A phenylalanine on a helix of RelE, the bacterial addiction module toxin targeted here, offers its ring among other aromatic and positively charged side chains. The binder is a nanobody, and both chains are numbered sequentially, without an antibody numbering scheme. All structures and binding effects below come from computation rather than experiment.

Target: MITYDLTTHADRQLRKLPIDLQRRIIKKIKFYIATDNPLYFADSIKGEAGKIYRFRIGNWRVICDWIDKNGGHIQILNIKPRPHAY

Starting nanobody: EVQLVESGGGQVETGGSLRLSCQASGSVSGIEYMAWFRQRPGKEREFVATINPESGRSTYGSSVKGRFTISRDNAKSTVYLQMNSLKPEDTAVYYCYAFSDSDESWGQGTQVTVSS

This is the structural model for those sequences.
Amino acid sequence: MITYDLTTHADRQLRKLPIDLQRRIIKKIKFYIATDNPLYFADSIKGEAGKIYRFRIGNWRVICDWIDKNGGHIQILNIKPRPHAY
Amino acid sequence: EVQLVESGGGQVETGGSLRLSCQASGSVSGIEYMAWFRQRPGKEREFVATINPESGRSTYGSSVKGRFTISRDNAKSTVYLQMNSLKPEDTAVYYCYAFSDSDESWGQGTQVTVSS
């Protein structure tokens, strides 16, 4: 079963958002996990220690590590607003 | 906003087949993924299948892989779930789901009942 958690930094970022947005972000992450193939919904990007992944949830981006043990684990590293696209 | 209408549910004997349909309307051009979920009696809603409408790529829950096939007719804004080799444990309400931008939409559900 795929699991997830947040780093202390990401948890702080999440808690600063309006409560409706917190719920929507977590709901989407849980949906991705429920599919048994959550990385299907992510972009891979290059990180310092290898690939990291980005989920797009509305105007927000959720940056994650994938830990390939015990069925898989998503660690949420950052929750950021989308870059400007003017 | 996206509205979803399911059809095709019903009763079938073990080993039988059914085909579910889900027609999307409204802001359909923003849909990123369409999916099927189901809720078995006394259980939480669980994932069945999803398809990327643009690429046609799909993935399945482990309990249905090899027996169920999701497909799409882009001209009709419709996805299908072909369910073969049905078992009593496939008895559930099947829900269509669409994810678009930052929003999600659910259909009303269609009952599938598989008798022994």
């Amino acid at each position: 079963m795929i699991t997830y958690d947040l780093t202390t930094h990401a948890d702080r970022q999440l808690r600063k958002l309006p409560i409706d947005l917190q719920r929507r972000i977590i709901k989407k992450i849980k949906f991705y996990i429920a599919t048994d193939n959550p990385l299907y919904f992510a972009d891979s990007i290059k990180g310092e220690a290898g690939k990291i992944y980005r989920f797009r949830i509305g105007n927000w981006r959720v940056i994650c590590d994938w830990i390939d043990k015990n069925g898989g684990h998503i660690q949420i590293l950052n929750i950021k607003p989308r870059p400007h696209a003017y | 906003e996206v509205q979803l209408v399911e059809s095709g549910g019903g009763q079938v004997e073990t080993g039988g087949s059914l085909r579910l349909s889900c027609q999307a309307s409204g802001s359909v051009s923003g849909i990123e993924y369409m999916a099927w979920f189901r809720q078995r009696p006394g259980k939480e809603r669980e994932f069945v299948a999803t398809i990327n409408p643009e690429s046609g790529r799909s993935t399945y829950g482990s309990s249905v892989k090899g027996r169920f096939t999701i497909s799409r007719d882009n001209a009709k804004s419709t996805v299908y779930l072909q369910m073969n080799s049905l078992k009593p444990e496939d008895t559930a309400v099947y829900y269509c789901y669409a994810f678009s931008d930052s929003d999600e939409s659910w259909g009303q559900g269609t009952q599938v009942t598989v008798s022994s």

Each step changes the current lead, initially this nanobody, and is compared with it.

## Step 1: Positions 33 and 102

Problem: Tyr33 to Trp in CDR1 comes with Ser102 to Thr in CDR3. The starting design has no reliable pose from which to read contacts. How does predicted affinity respond?

Solution: It rises sharply, and this becomes the current lead. Trp33 rests against target Phe31 and Phe41, while Thr102 makes no lasting contact. The larger ring plausibly supplies an anchor, though neither change is tested alone.

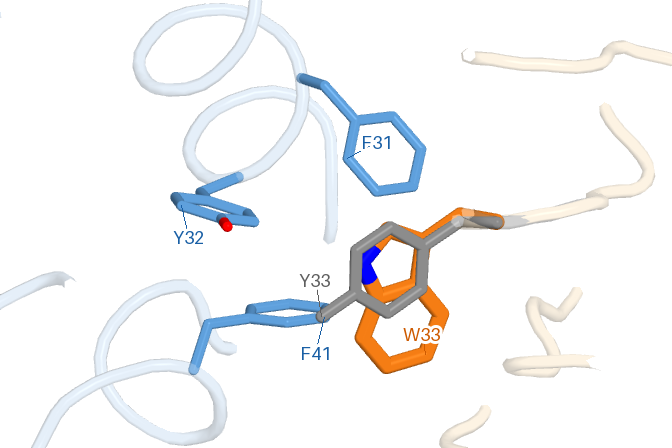
Tyr33 to Trp near target Phe31 and Phe41, with the old binder laid onto the new pose (old side chain gray, new orange, target blue). In every panel, a dashed line is a polar contact in that particular model; the description keeps to bonds found in a majority of the models.

## Step 2: Position 57

Problem: Arg57 in CDR2 lies against target Tyr40 and hydrogen-bonds to its backbone. Is Arg57 to Tyr worth keeping?

Solution: No, predicted binding declines. Tyr57 still touches and hydrogen-bonds to Tyr40, but arginine's flexible side chain may reach the backbone better.

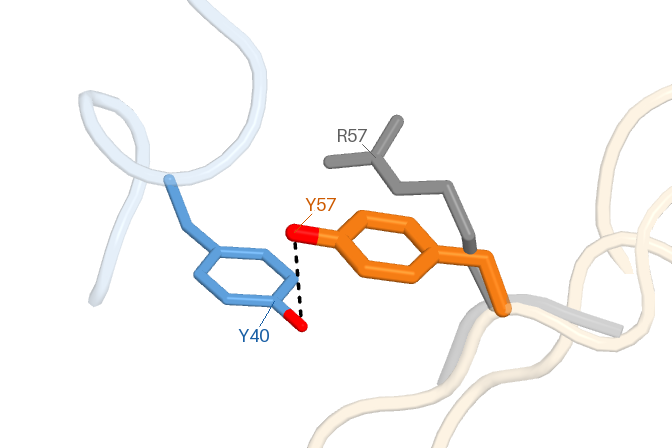
Arg57 to Tyr beside target Tyr40.

## Step 3: Position 97

Problem: Tyr97 in CDR3 leans on target Phe31. How does Tyr97 to Phe look for binding?

Solution: Unremarkable, with predicted binding about the same, so Tyr97 stays. Phe97 keeps the contact, suggesting the hydroxyl matters little, although binder Glu104 loses touch with target Lys27.

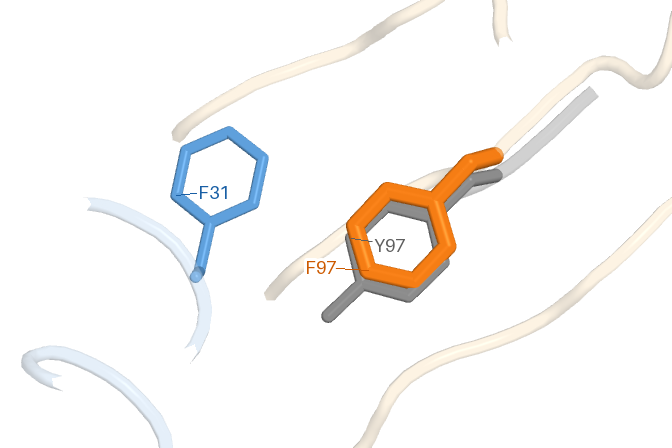
Tyr97 to Phe beside target Phe31.

## Step 4: Position 50

Problem: Thr50 in CDR2 meets target Phe31 and Phe41. What does Thr50 to Phe do to predicted affinity?

Solution: It falls steeply, and no reliable pose remains. A ring is probably too bulky for the space threonine fills.

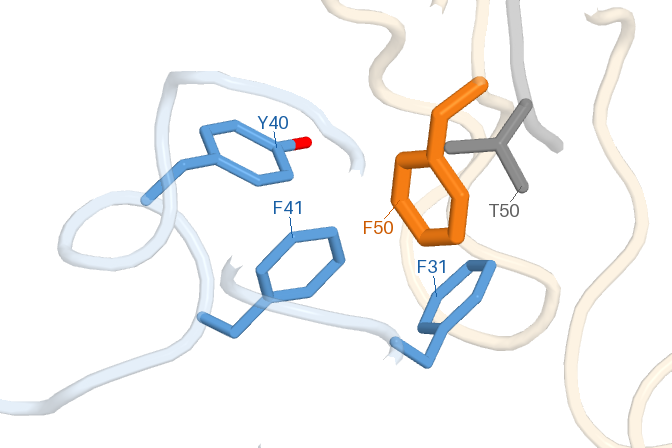
Thr50 to Phe near target Phe31, Tyr40 and Phe41.

## Step 5: Position 59

Problem: Thr59 in CDR2 sits against target Tyr40. Would Thr59 to Asn be worth adopting?

Solution: No, modelled binding weakens. Asn59 still touches Tyr40, but its polar amide may suit the ring less than threonine's methyl group does.

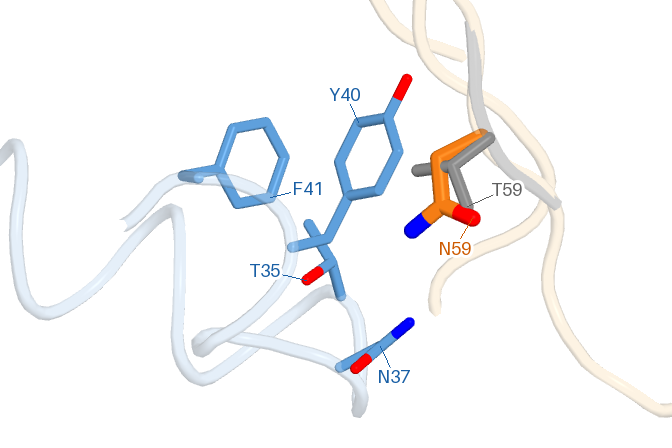
Thr59 to Asn among target Thr35, Asn37, Tyr40 and Phe41.

## Step 6: Position 33

Problem: Trp33 spans target Phe31 and Phe41. How does Trp33 to Pro look?

Solution: Very poor: predicted binding deteriorates badly and the pose becomes uncertain. Proline removes the broad aromatic face and may also distort CDR1.

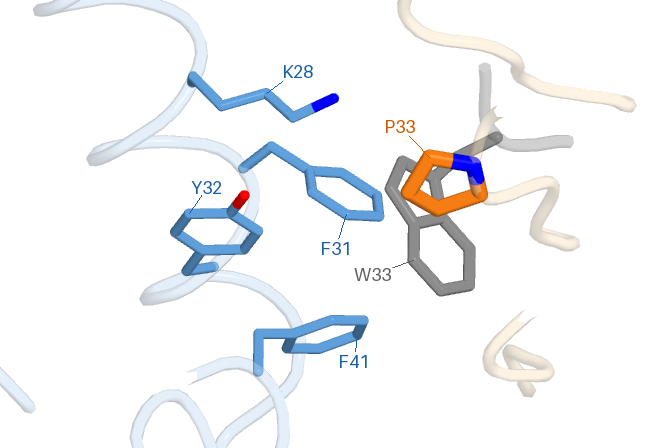
Trp33 to Pro near target Phe31 and Phe41.

## Step 7: Positions 97 and 99

Problem: In CDR3, Tyr97 contacts target Phe31, and Phe99 lies along target Lys27 and Lys28. Where does predicted affinity go with Tyr97 to Val and Phe99 to Arg?

Solution: It drops far, leaving no dependable pose. Valine may fall short of Phe31, and arginine brings positive charge toward two lysines. Either could be responsible.

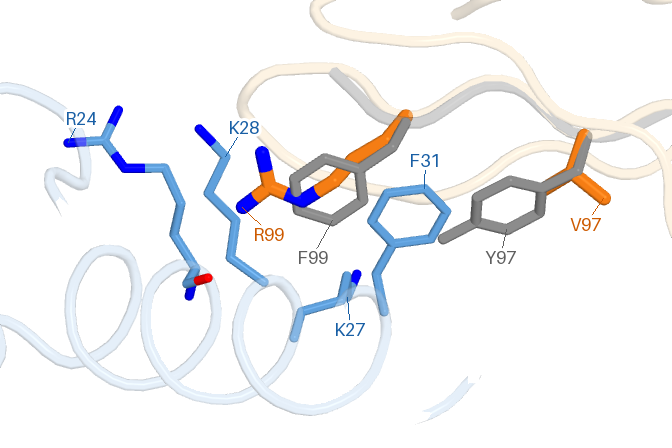
Tyr97 to Val and Phe99 to Arg, laid onto the earlier pose, near target Lys27, Lys28 and Phe31.

## Step 8: Positions 33, 35 and 99

Problem: Trp33 covers target Phe31 and Phe41, Ala35 in CDR1 grazes Phe31, and Phe99 meets target Lys27 and Lys28. Are Trp33 to Val, Ala35 to Met and Phe99 to Trp worth keeping?

Solution: No, predicted binding declines severely, and the binder cannot be placed reliably. Shrinking one side chain while enlarging two may spoil the fit around Phe31.

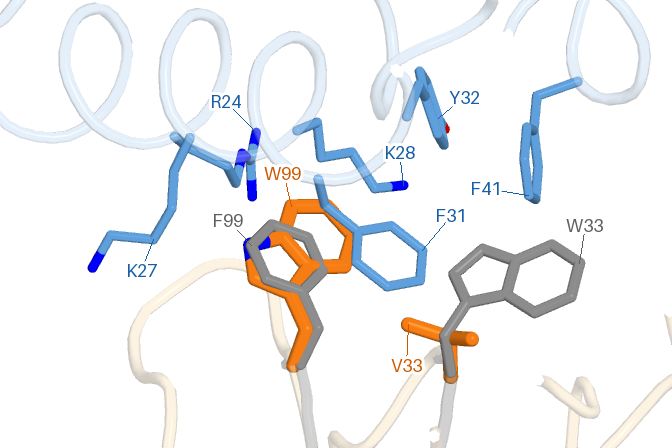
Trp33 to Val and Phe99 to Trp, laid onto the earlier pose, near target Lys27, Lys28, Phe31 and Phe41.

## Step 9: Position 59

Problem: Thr59 touches target Tyr40. How does Thr59 to Pro look for binding?

Solution: Predicted binding is much poorer, with no trustworthy pose. Proline lacks a backbone NH and may disrupt the strand running alongside Tyr40.

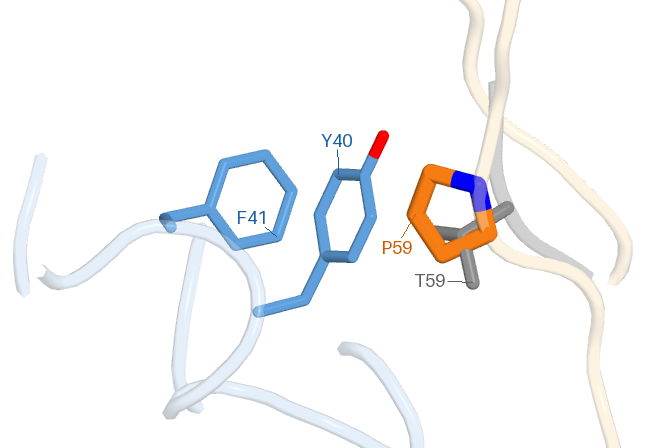
Thr59 to Pro near target Tyr40 and Phe41.

## Step 10: Positions 33, 99 and 101

Problem: Trp33 contacts target Phe31 and Phe41, Phe99 contacts target Lys27 and Lys28, and Asp101 in CDR3 brushes target Arg24. What happens to predicted affinity with Trp33 to Met, Phe99 to Gln and Asp101 to Tyr?

Solution: It falls. Gln99 keeps both lysine contacts and hydrogen-bonds to Lys28, and Tyr101 rests on Arg24. Binder Glu32 gains a salt bridge to Arg24, and binder Ala35 settles against Phe31. Met33, however, reaches only Phe31, and losing Phe41 may outweigh those gains.

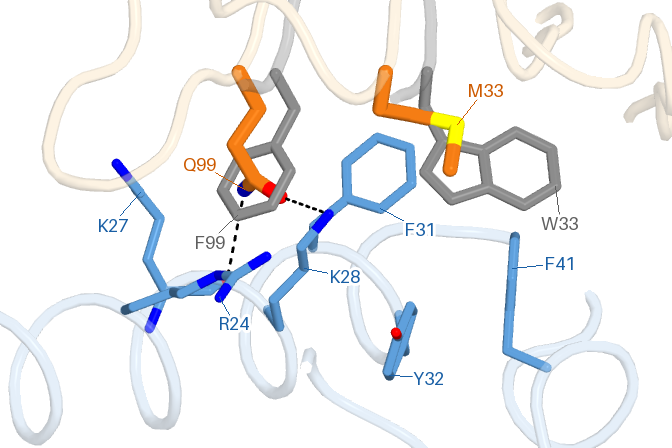
Trp33 to Met and Phe99 to Gln near target Lys27, Lys28, Phe31 and Phe41.

## Step 11: Position 58

Problem: Ser58 in CDR2 hydrogen-bonds through its backbone to target Tyr40. Is Ser58 to Trp worth adopting?

Solution: Not especially; predicted binding barely changes, and Ser58 stays. Trp58 makes the same backbone bond, which probably explains why the side chain matters so little.

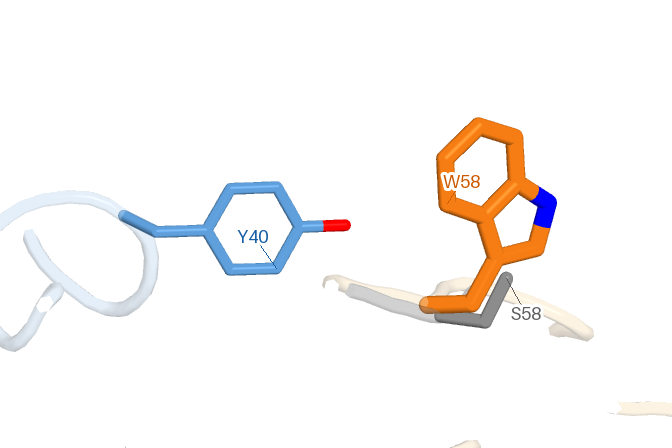
Ser58 to Trp beside target Tyr40.

## Step 12: Positions 57 and 101

Problem: Arg57 touches target Tyr40 and bonds to its backbone, while Asp101 skims target Arg24. How do Arg57 to Ser and Asp101 to Leu look?

Solution: Poor; computed binding deteriorates. Leu101 gains a backbone hydrogen bond to Arg24, but Ser57 hardly reaches Tyr40. The lost bond and the lost negative charge may both contribute.

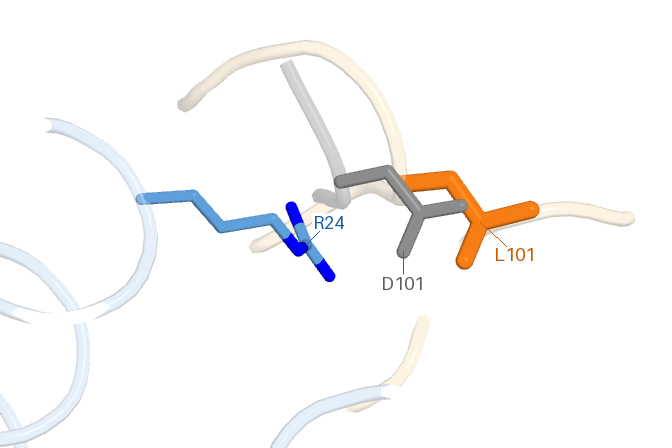
Asp101 to Leu beside target Arg24.

## Step 13: Positions 32, 57 and 103

Problem: Glu32 in CDR1 forms a salt bridge with target Lys28, Arg57 holds target Tyr40, and Asp103 in CDR3 grazes target Lys27. How does predicted affinity respond to Glu32 to Phe, Arg57 to Met and Asp103 to Glu?

Solution: It plunges, and no convincing pose emerges. Phenylalanine cannot form the salt bridge, nor methionine replace arginine's hydrogen bond, so the losses may compound.

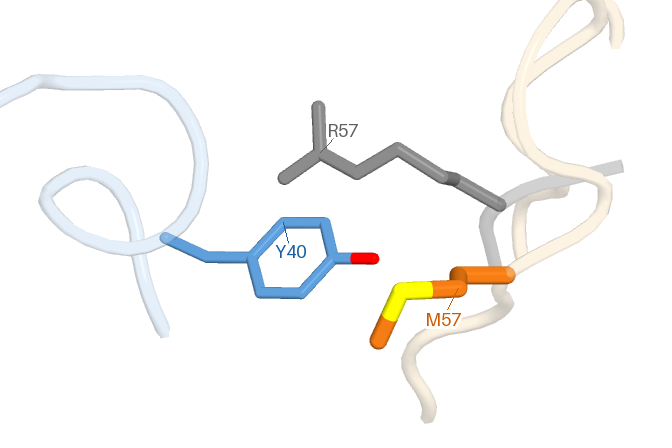
Arg57 to Met, laid onto the earlier pose, beside target Tyr40.

## Step 14: Position 59

Problem: Thr59 lies against target Tyr40. Would Thr59 to Leu be worth keeping?

Solution: Yes, predicted binding improves, making this the current lead. Leu59 reaches target Thr35, Asn37, Tyr40 and Phe41, and binder Asp103 gains a salt bridge to target Lys27. Leucine apparently fills a hollow that favors a longer nonpolar side chain over threonine, asparagine or proline.

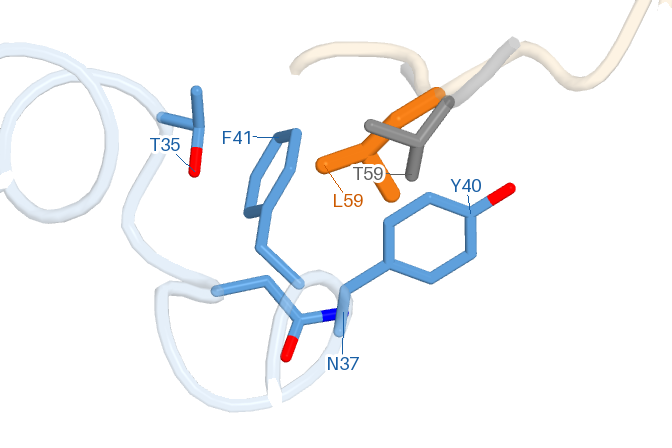
Thr59 to Leu among target Thr35, Asn37, Tyr40 and Phe41.

## Step 15: Positions 55, 99 and 104

Problem: Ser55 in CDR2 has no stable target contact, Phe99 meets target Lys27 and Lys28, and Glu104 in CDR3 touches Lys27. How do Ser55 to Asp, Phe99 to Ile and Glu104 to Asp look?

Solution: Promising: predicted binding improves, and all three enter the current lead. Asp55 remains out of contact, Ile99 nestles against Lys28 and target Phe31, and Asp104 forms a salt bridge with Lys27. Binder Asp101 gains one with Lys28, while Asp103 loses its bridge and Arg57 stops resting on target Tyr40. Better charge pairing and fit may explain the gain, but no change is isolated.

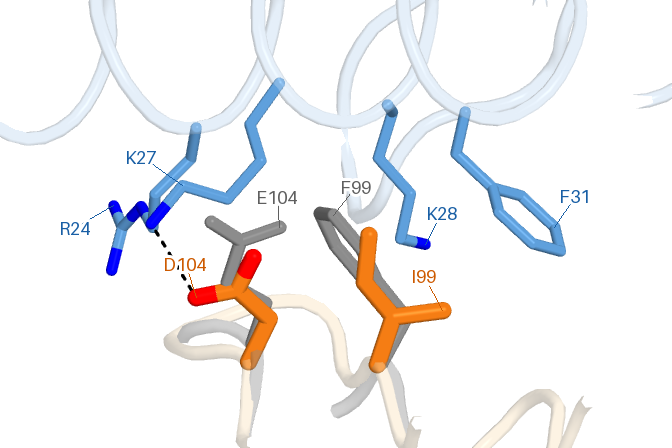
Phe99 to Ile and Glu104 to Asp near target Lys27, Lys28 and Phe31.

## Step 16: Positions 32, 59 and 97

Problem: Glu32 pairs with target Lys28, Leu59 fills the hollow by target Tyr40 and Phe41, and Tyr97 contacts target Phe31. What do Glu32 to Leu, Leu59 to Lys and Tyr97 to Asp do to predicted affinity?

Solution: It falls heavily, with no reliable pose. The likely trouble is removing a salt bridge while putting charges against aromatic surfaces.

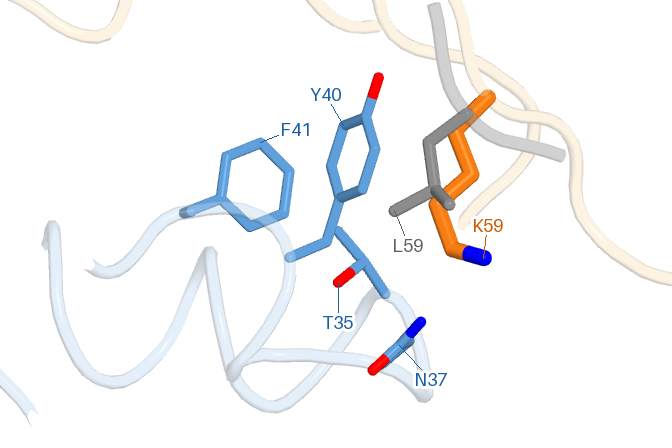
Leu59 to Lys among target Thr35, Asn37, Tyr40 and Phe41.

## Step 17: Positions 35 and 101

Problem: Ala35 lightly touches target Phe31. Asp101 forms a salt bridge with target Lys28, a backbone hydrogen bond with target Arg24 and a contact with target Gly58. Are Ala35 to Ile and Asp101 to Ser worth keeping?

Solution: No, predicted binding declines sharply and the pose becomes doubtful. Isoleucine may crowd Phe31, and serine gives up the charge pairing.

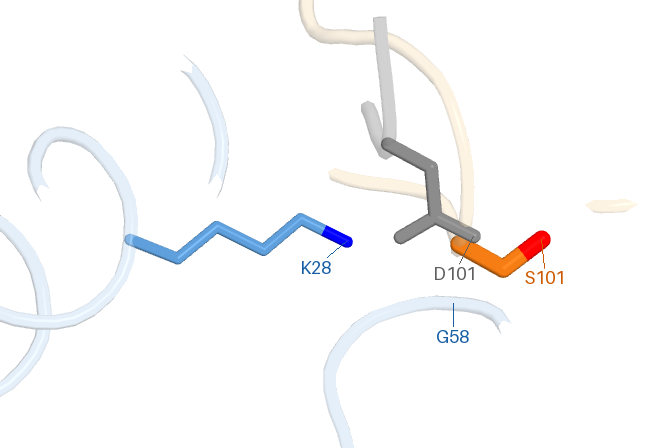
Asp101 to Ser near target Lys28 and Gly58.

## What the target wants

The best design comes from step 15, carries the changes from steps 1 and 14, and is predicted to bind far better than the start, with a confidently modelled interface.

Final nanobody: EVQLVESGGGQVETGGSLRLSCQASGSVSGIEWMAWFRQRPGKEREFVATINPEDGRSLYGSSVKGRFTISRDNAKSTVYLQMNSLKPEDTAVYYCYAISDTDDSWGQGTQVTVSS

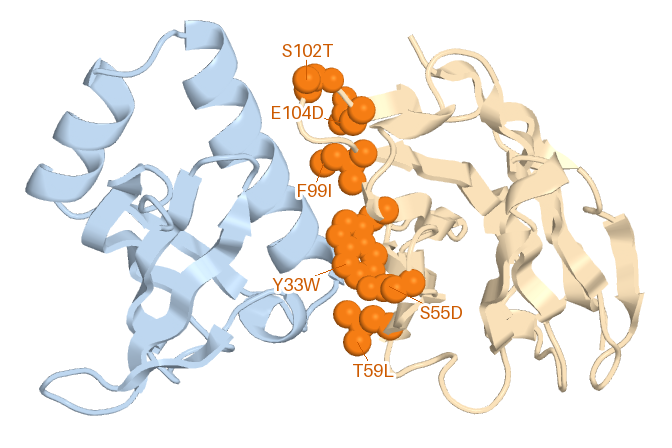
The final complex, target pale blue and binder pale orange, with side chains that differ from the start as orange spheres.

The predictions favor a close, largely nonpolar fit around target Phe31 and Phe41: Trp33, a ring at binder position 97, Ile99, and small residues at 35 and 50. Framework Phe37 and Phe47 extend this surface over target Ala34 and Thr35. Near target Tyr40, they favor Leu59 and retaining Arg57, while position 58 contributes through its backbone.

For the target's positive patch, they favor acidic partners, with Glu32 and Asp101 facing Lys28 and Asp104 facing Lys27, though these are never tested singly. They disfavor proline at 33 or 59, a ring at 50, and combinations that shrink Trp33, enlarge Ala35, remove salt bridges or put charge against the aromatic patch.